A tyrosine sits on a strand of small ribosomal subunit protein bS6 from Chloroflexota, and the starting antibody Fv lays its CDR-H3 loop alongside it. Every structure and binding effect described here is a prediction and may be mistaken.

The target sequence is: MSKNRIYELTVLIHPQLEEDARKQLVEQITKMVSVGEGADEQIAVTHWGSRSMAYEIKNSREAYYVYFEGPMDGSKIREVERQFTYNDDILRYLFVRKED

The starting design is: VH: QVQLVQSGAEVKKPGASVKVSCKASGYTDDLVVINWVRQAPGQGLEWMGWIIPIYGRTNYAQKVQGRVTMTADTSTSTAYMDLRSLRSDDTAVYYCARPSGESIRLRLAEMGVWGQGTTVTVSS VL: DIVMTQTPLSLSVTPGQPASISCKSSQSLVASAGETLLYWYLQKPGQPPQLLIYEASNRFSGVPDRFSGSGSGTDFTLKISRVEAEDVGIYYCMQGVQSPATFGQGTKVEIK

Residues are numbered sequentially along each chain, not by an antibody convention. Each design mutates the incumbent, the best design so far, and is compared with it.

## Design 1: heavy-chain Y55 and I104

The mutations are heavy-chain Y55→K in CDR-H2 and I104→N in CDR-H3. The tyrosine rests on target E8, W48, Y67, L94 and V96 and hydrogen-bonds to T10. The isoleucine contacts target F84 and I90 through Y93, pairing backbones with Y93. Predicted binding is weaker, and no reliable pose emerges. Both mutations reduce hydrophobic surface, but their effects cannot be separated.

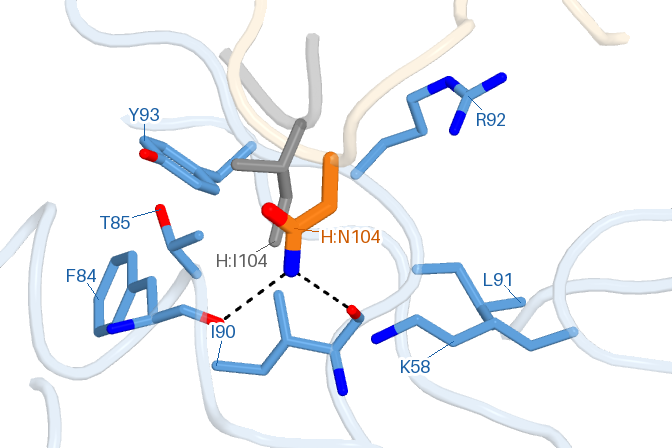
Heavy-chain I104→N near target F84 and Y93, with the old side chain gray, the new one orange and target residues blue. Each close-up shows one of several predicted models, with close polar atoms joined by dashes; the text counts only contacts that most of the models share.

## Design 2: heavy-chain Y27 and R57

Heavy-chain Y27→Q replaces a CDR-H1 ring that grazes target A54, while R57→N replaces a CDR-H2 arginine salt-bridged to target E8. This design is predicted to bind far worse, and its placement is uncertain. Losing the salt bridge is a plausible cause, though the glutamine could also contribute.

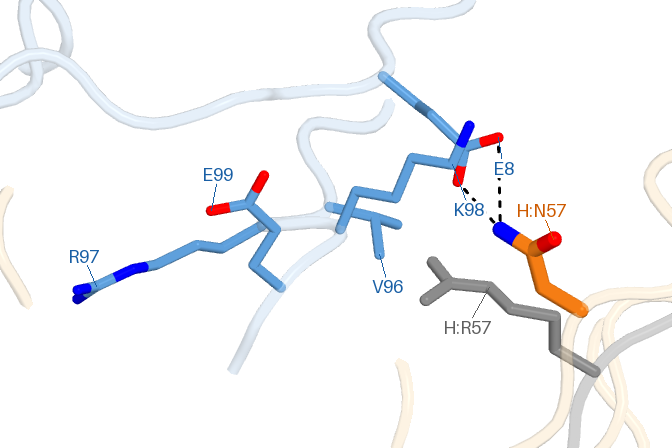
Heavy-chain R57→N with target E8 and V96 through E99.

## Design 3: heavy-chain I104

Heavy-chain I104→K changes only the isoleucine lying against target F84 and I90 through Y93. The predicted effect is positive, and this design becomes the incumbent.

The lysine keeps the backbone pairing with Y93, lies against I90, L91 and Y93, and hydrogen-bonds to the backbone of target F84, T85, N87 and I90. Heavy-chain L31 also gains contact with target R92. Where a helix gives way to a loop, carbonyl oxygens often lack partners. Satisfying them with an amino group probably outweighs the nearby positive charge of target K58.

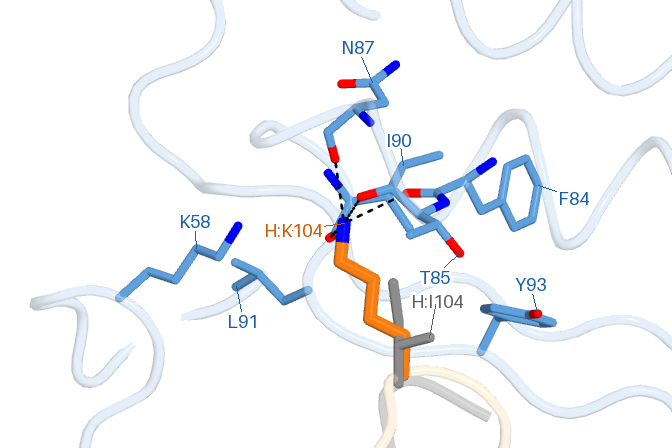
Heavy-chain K104, replacing isoleucine, among target F84, T85, N87 and I90.

## Design 4: heavy-chain R105

Heavy-chain R105→K alters the next CDR-H3 residue, which leans on target Y93 and forms a salt bridge with E81. The modelled interaction gets stronger, so the mutation is carried forward.

Lysine preserves both contacts and also packs against E81. Heavy-chain L108 gains target L94, while heavy-chain L31 and I52 lose target R92 and V96, respectively. With the charge unchanged, the slimmer side chain may simply fit better.

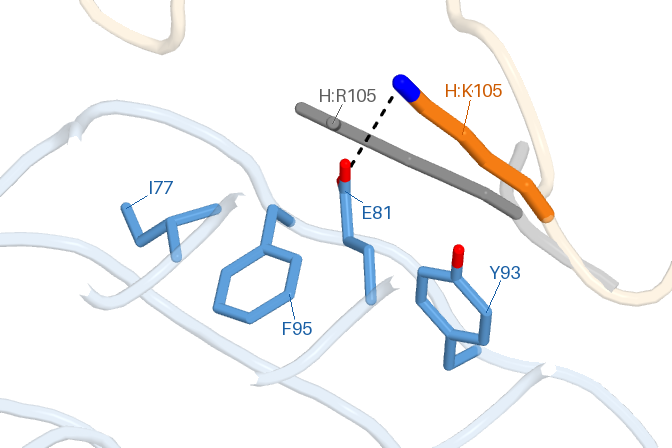
Heavy-chain R105→K beside target E81 and Y93.

## Design 5: heavy-chain Y27

Heavy-chain Y27→F removes the hydroxyl from a ring that now contacts target E56 and R61. Predicted binding is about the same, and the incumbent stays. Phenylalanine makes no lasting target contact, suggesting that the tyrosine's contacts contribute little.

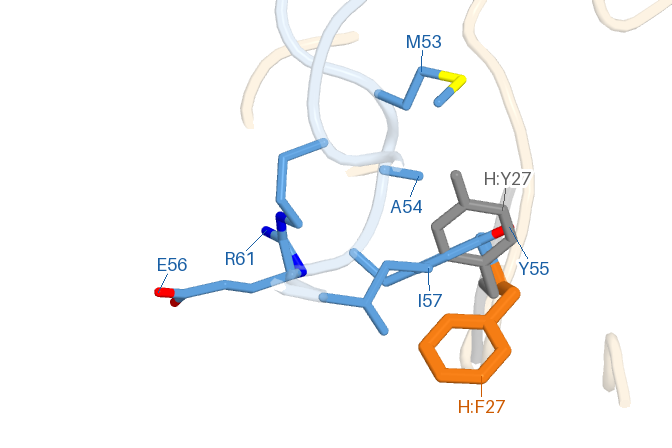
Heavy-chain Y27→F with target Y55, E56 and R61.

## Design 6: heavy-chain S103 and light-chain A33

Heavy-chain S103→E changes a CDR-H3 residue whose backbone hydrogen-bonds to target R92. Light-chain A33→I changes a CDR-L1 residue that touches target G74, I77 and R78, with a backbone hydrogen bond to R78. The pair is predicted to bind better and becomes the incumbent.

Both hydrogen bonds persist, and isoleucine packs against G74 and I77 but not R78. It may cover this helix better, or glutamate may complement R92, although no salt bridge appears. Neither mutation can be credited alone.

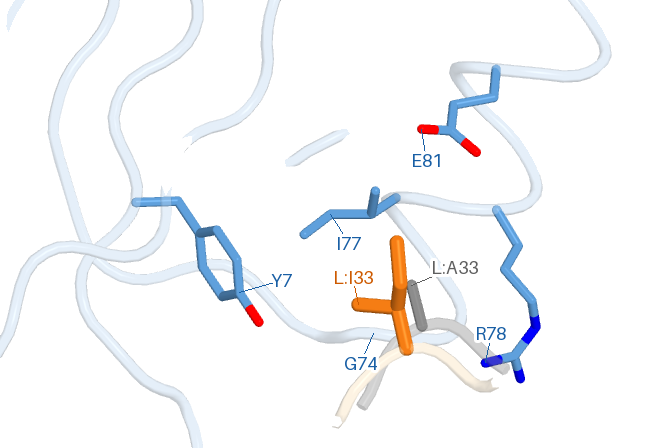
Light-chain A33→I beside target G74, I77 and R78.

## Design 7: heavy-chain G26

Heavy-chain G26→T adds a side chain where CDR-H1 just brushes target Y55 and E56. The predicted effect is neutral, and the mutation is dropped. Threonine finds no steady partner, as might be expected at the rim of an interface.

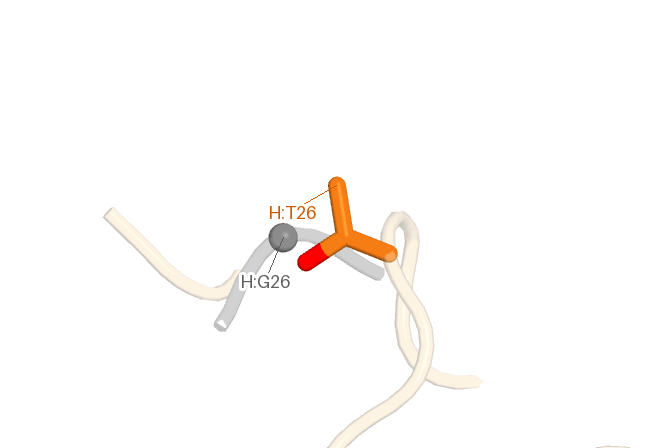
Heavy-chain G26→T, with the old binder overlaid on the new pose and no target residue close enough to draw.

## Design 8: heavy-chain I54

Heavy-chain I54→L reshapes the CDR-H2 side chain resting on target W48. The modelled interaction is essentially unchanged, so isoleucine stays. Leucine keeps W48 and also reaches target Y65, but this aromatic surface seems equally content with either isomer.

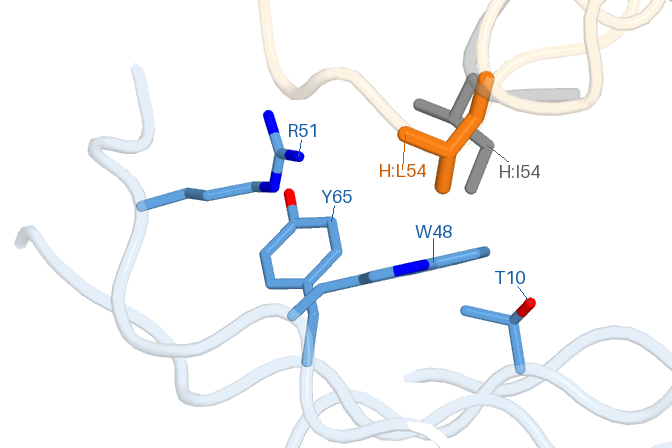
Heavy-chain I54→L next to target W48 and Y65.

## Design 9: light-chain Q98

Light-chain Q98→H replaces a CDR-L3 residue with no persistent target contact. By the model, binding is about as likely as before, and the incumbent stands. Histidine does not engage the target either, which probably explains the indifference.

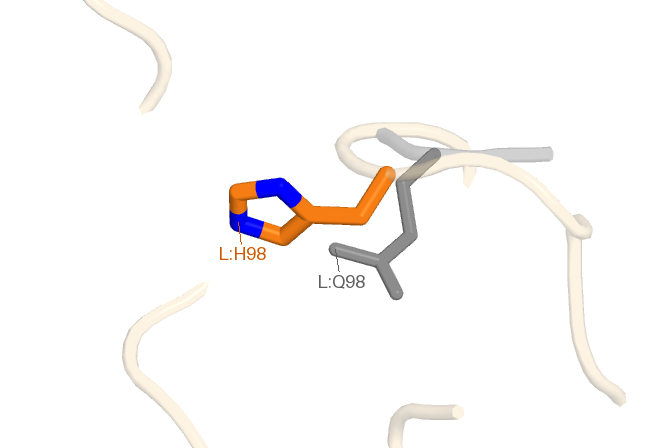
Light-chain Q98→H, with no target residue near enough to draw.

## Design 10: heavy-chain L108

Heavy-chain L108→F enlarges a CDR-H3 side chain that sits on target V96. The predicted effect is negative, and leucine is kept. The ring contacts both L94 and V96, so the added contact does not explain the result. A rigid ring may fit this patch less comfortably.

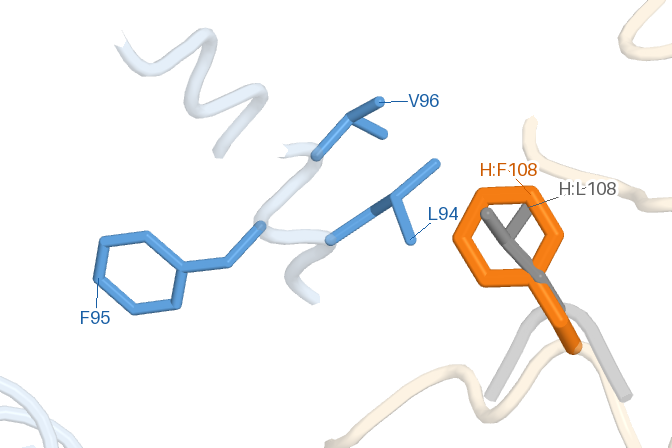
Heavy-chain L108→F over target L94, F95 and V96.

## Design 11: heavy-chain L108

Heavy-chain L108→E puts a charge in place of the same leucine on target V96. The design is less likely to bind, by the model, and is set aside.

Glutamate only skims target L94, F95 and V96. Heavy-chain V33 and W50 pick up L94 and V96, but heavy-chain K104 loses its hydrogen bond to target T85 and its contact with L91. Together with phenylalanine, this suggests that the patch favors a moderately sized, nonpolar partner.

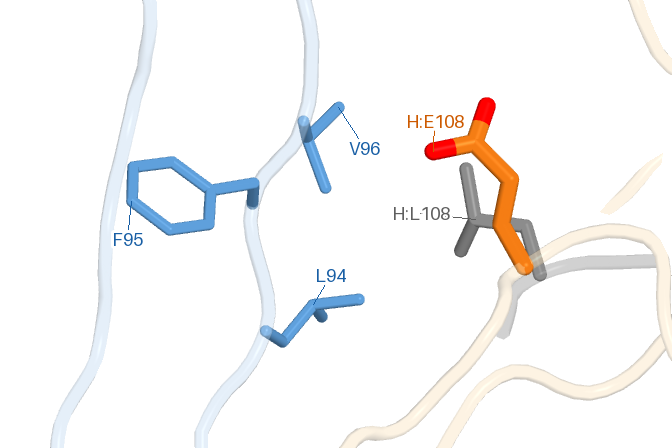
Heavy-chain L108→E with target L94, F95 and V96.

## Design 12: heavy-chain Y55

Heavy-chain Y55→S removes the ring that spans target E8, W48, Y67, L94 and V96 and hydrogen-bonds to T10. Predicted binding holds roughly level, and the incumbent remains.

Serine makes only glancing contact with W48. Heavy-chain V2, W50 and R57 gain packing on target Y55, V96 and E8, respectively, while heavy-chain D29 loses a salt bridge to target R92 and K104 loses target L91. These shifts may compensate overall. Even a well-connected residue can prove replaceable.

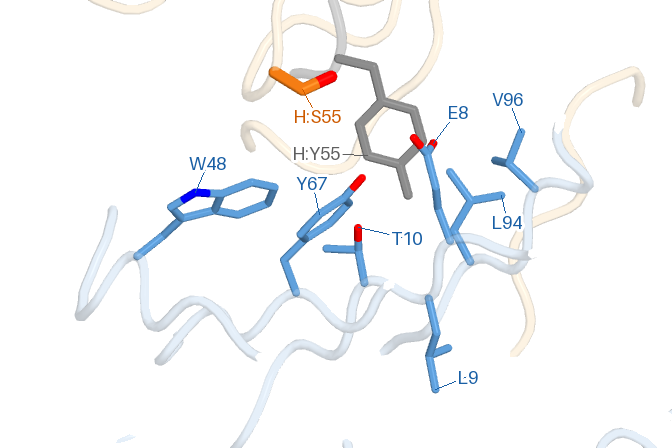
Heavy-chain Y55→S facing target T10, W48 and Y67.

## Design 13: heavy-chain K104

Heavy-chain K104→I restores the original residue in place of the lysine bonded to the backbone of target F84, T85, N87 and I90. The modelled interaction gets weaker, so lysine is retained.

Isoleucine contacts F84, L91 and Y93 and still pairs backbones with Y93, but has no side-chain hydrogen-bond donor. Heavy-chain T28 also loses its backbone bond to target A54, while light-chain I33 gains target R78. The reversal supports the inference that lysine's amino group matters.

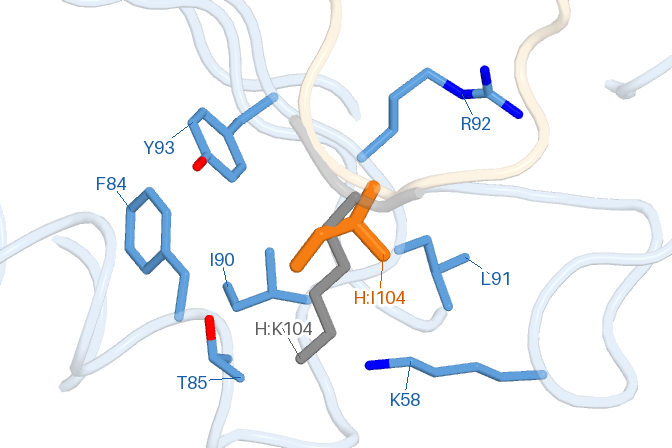
Heavy-chain K104→I near target F84, L91 and Y93.

## Design 14: heavy-chain Y55

Heavy-chain Y55→E substitutes an acid for the tyrosine lying across target E8, T10, W48, Y67, L94 and V96. The result is predicted to bind worse and is discarded.

Glutamate sits close to E8. Heavy-chain I54 and R57 gain target R51 and K98, while heavy-chain T28 and L31 lose their links to target A54 and Y93. Since serine is tolerated, charge repulsion is a likelier cause than loss of the ring.

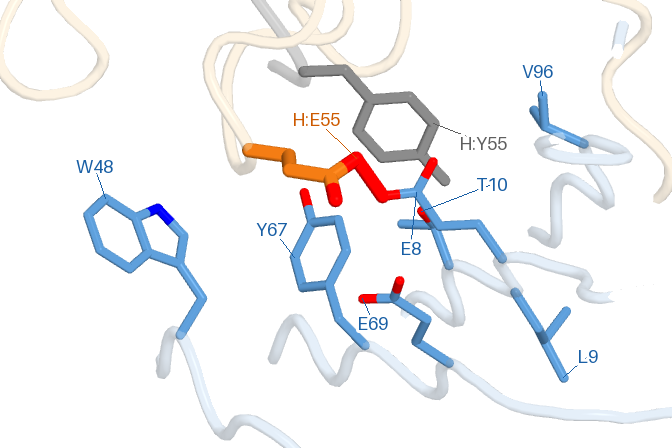
Heavy-chain Y55→E near target E8, Y67 and E69.

## Design 15: heavy-chain G26

Heavy-chain G26→H offers a ring where glycine lightly touches target Y55 and E56. The predicted effect is negligible, and glycine stays. Like threonine, histidine forms no stable contact, so this position appears peripheral.

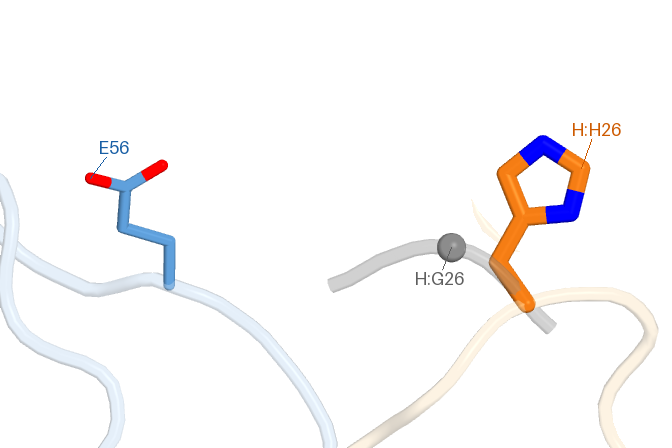
Heavy-chain G26→H with target E56.

## Design 16: light-chain S32 and Q98

Light-chain S32→D changes a CDR-L1 serine hydrogen-bonded to target Y7, and Q98→H again replaces the unengaged glutamine. Predicted binding hardly moves, and neither mutation is kept. Aspartate retains the Y7 bond and adds salt bridges to target R5 and R97, while histidine still finds no partner. The cost of shedding water may cancel the new attraction.

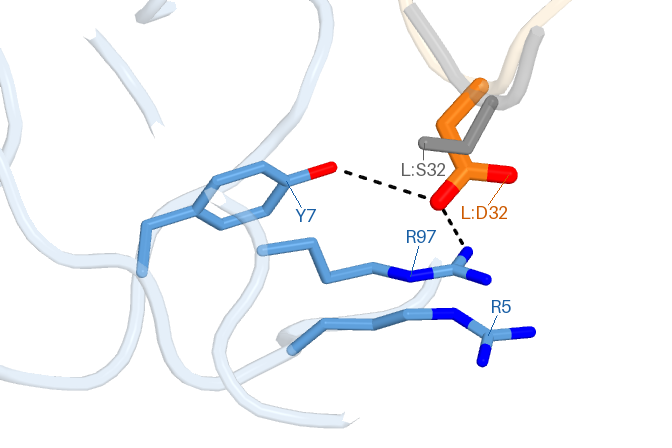
Light-chain S32→D among target R5, Y7 and R97.

## What the target favors

The best overall is design 6, carrying heavy-chain S103→E, I104→K and R105→K with light-chain A33→I. It is predicted to bind far better than the starting design, with a confidently modelled interface.

Its sequence is: VH: QVQLVQSGAEVKKPGASVKVSCKASGYTDDLVVINWVRQAPGQGLEWMGWIIPIYGRTNYAQKVQGRVTMTADTSTSTAYMDLRSLRSDDTAVYYCARPSGEEKKLRLAEMGVWGQGTTVTVSS VL: DIVMTQTPLSLSVTPGQPASISCKSSQSLVASIGETLLYWYLQKPGQPPQLLIYEASNRFSGVPDRFSGSGSGTDFTLKISRVEAEDVGIYYCMQGVQSPATFGQGTKVEIK

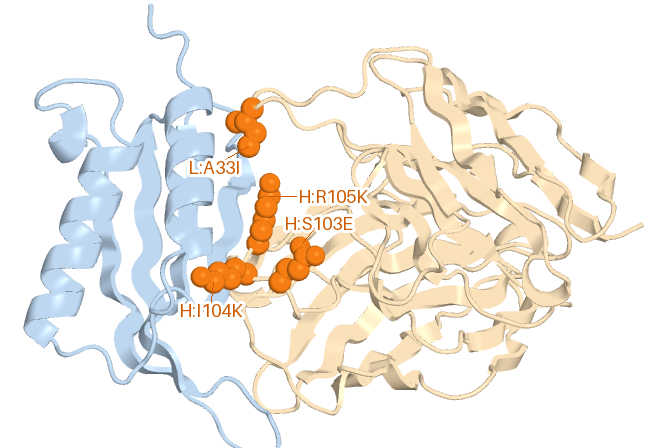
The final complex, with the target pale blue, the binder pale orange and the mutated side chains as orange spheres.

The predictions favor a CDR-H3 that pairs backbones with target Y93 through heavy-chain positions 104 and 106. Lysine is preferred at 104, for the carbonyls around target F84 to I90, and at 105, for target E81. Heavy-chain 108 favors leucine against target V96. Heavy-chain E103 and light-chain I33 are supported only as a pair.

Around this core, the model places heavy-chain D29 and D30 against target R92 and R51, L31 on the nonpolar sheet, an aliphatic residue at 54 on target W48, and R57 against target E8. The predictions disfavor an acid at heavy-chain 55, a ring or an acid at 108, and changing heavy-chain Y27 and R57 together to neutral amides. The single mutations tried at heavy-chain 26 and 27 and light-chain 98 offer no predicted gain.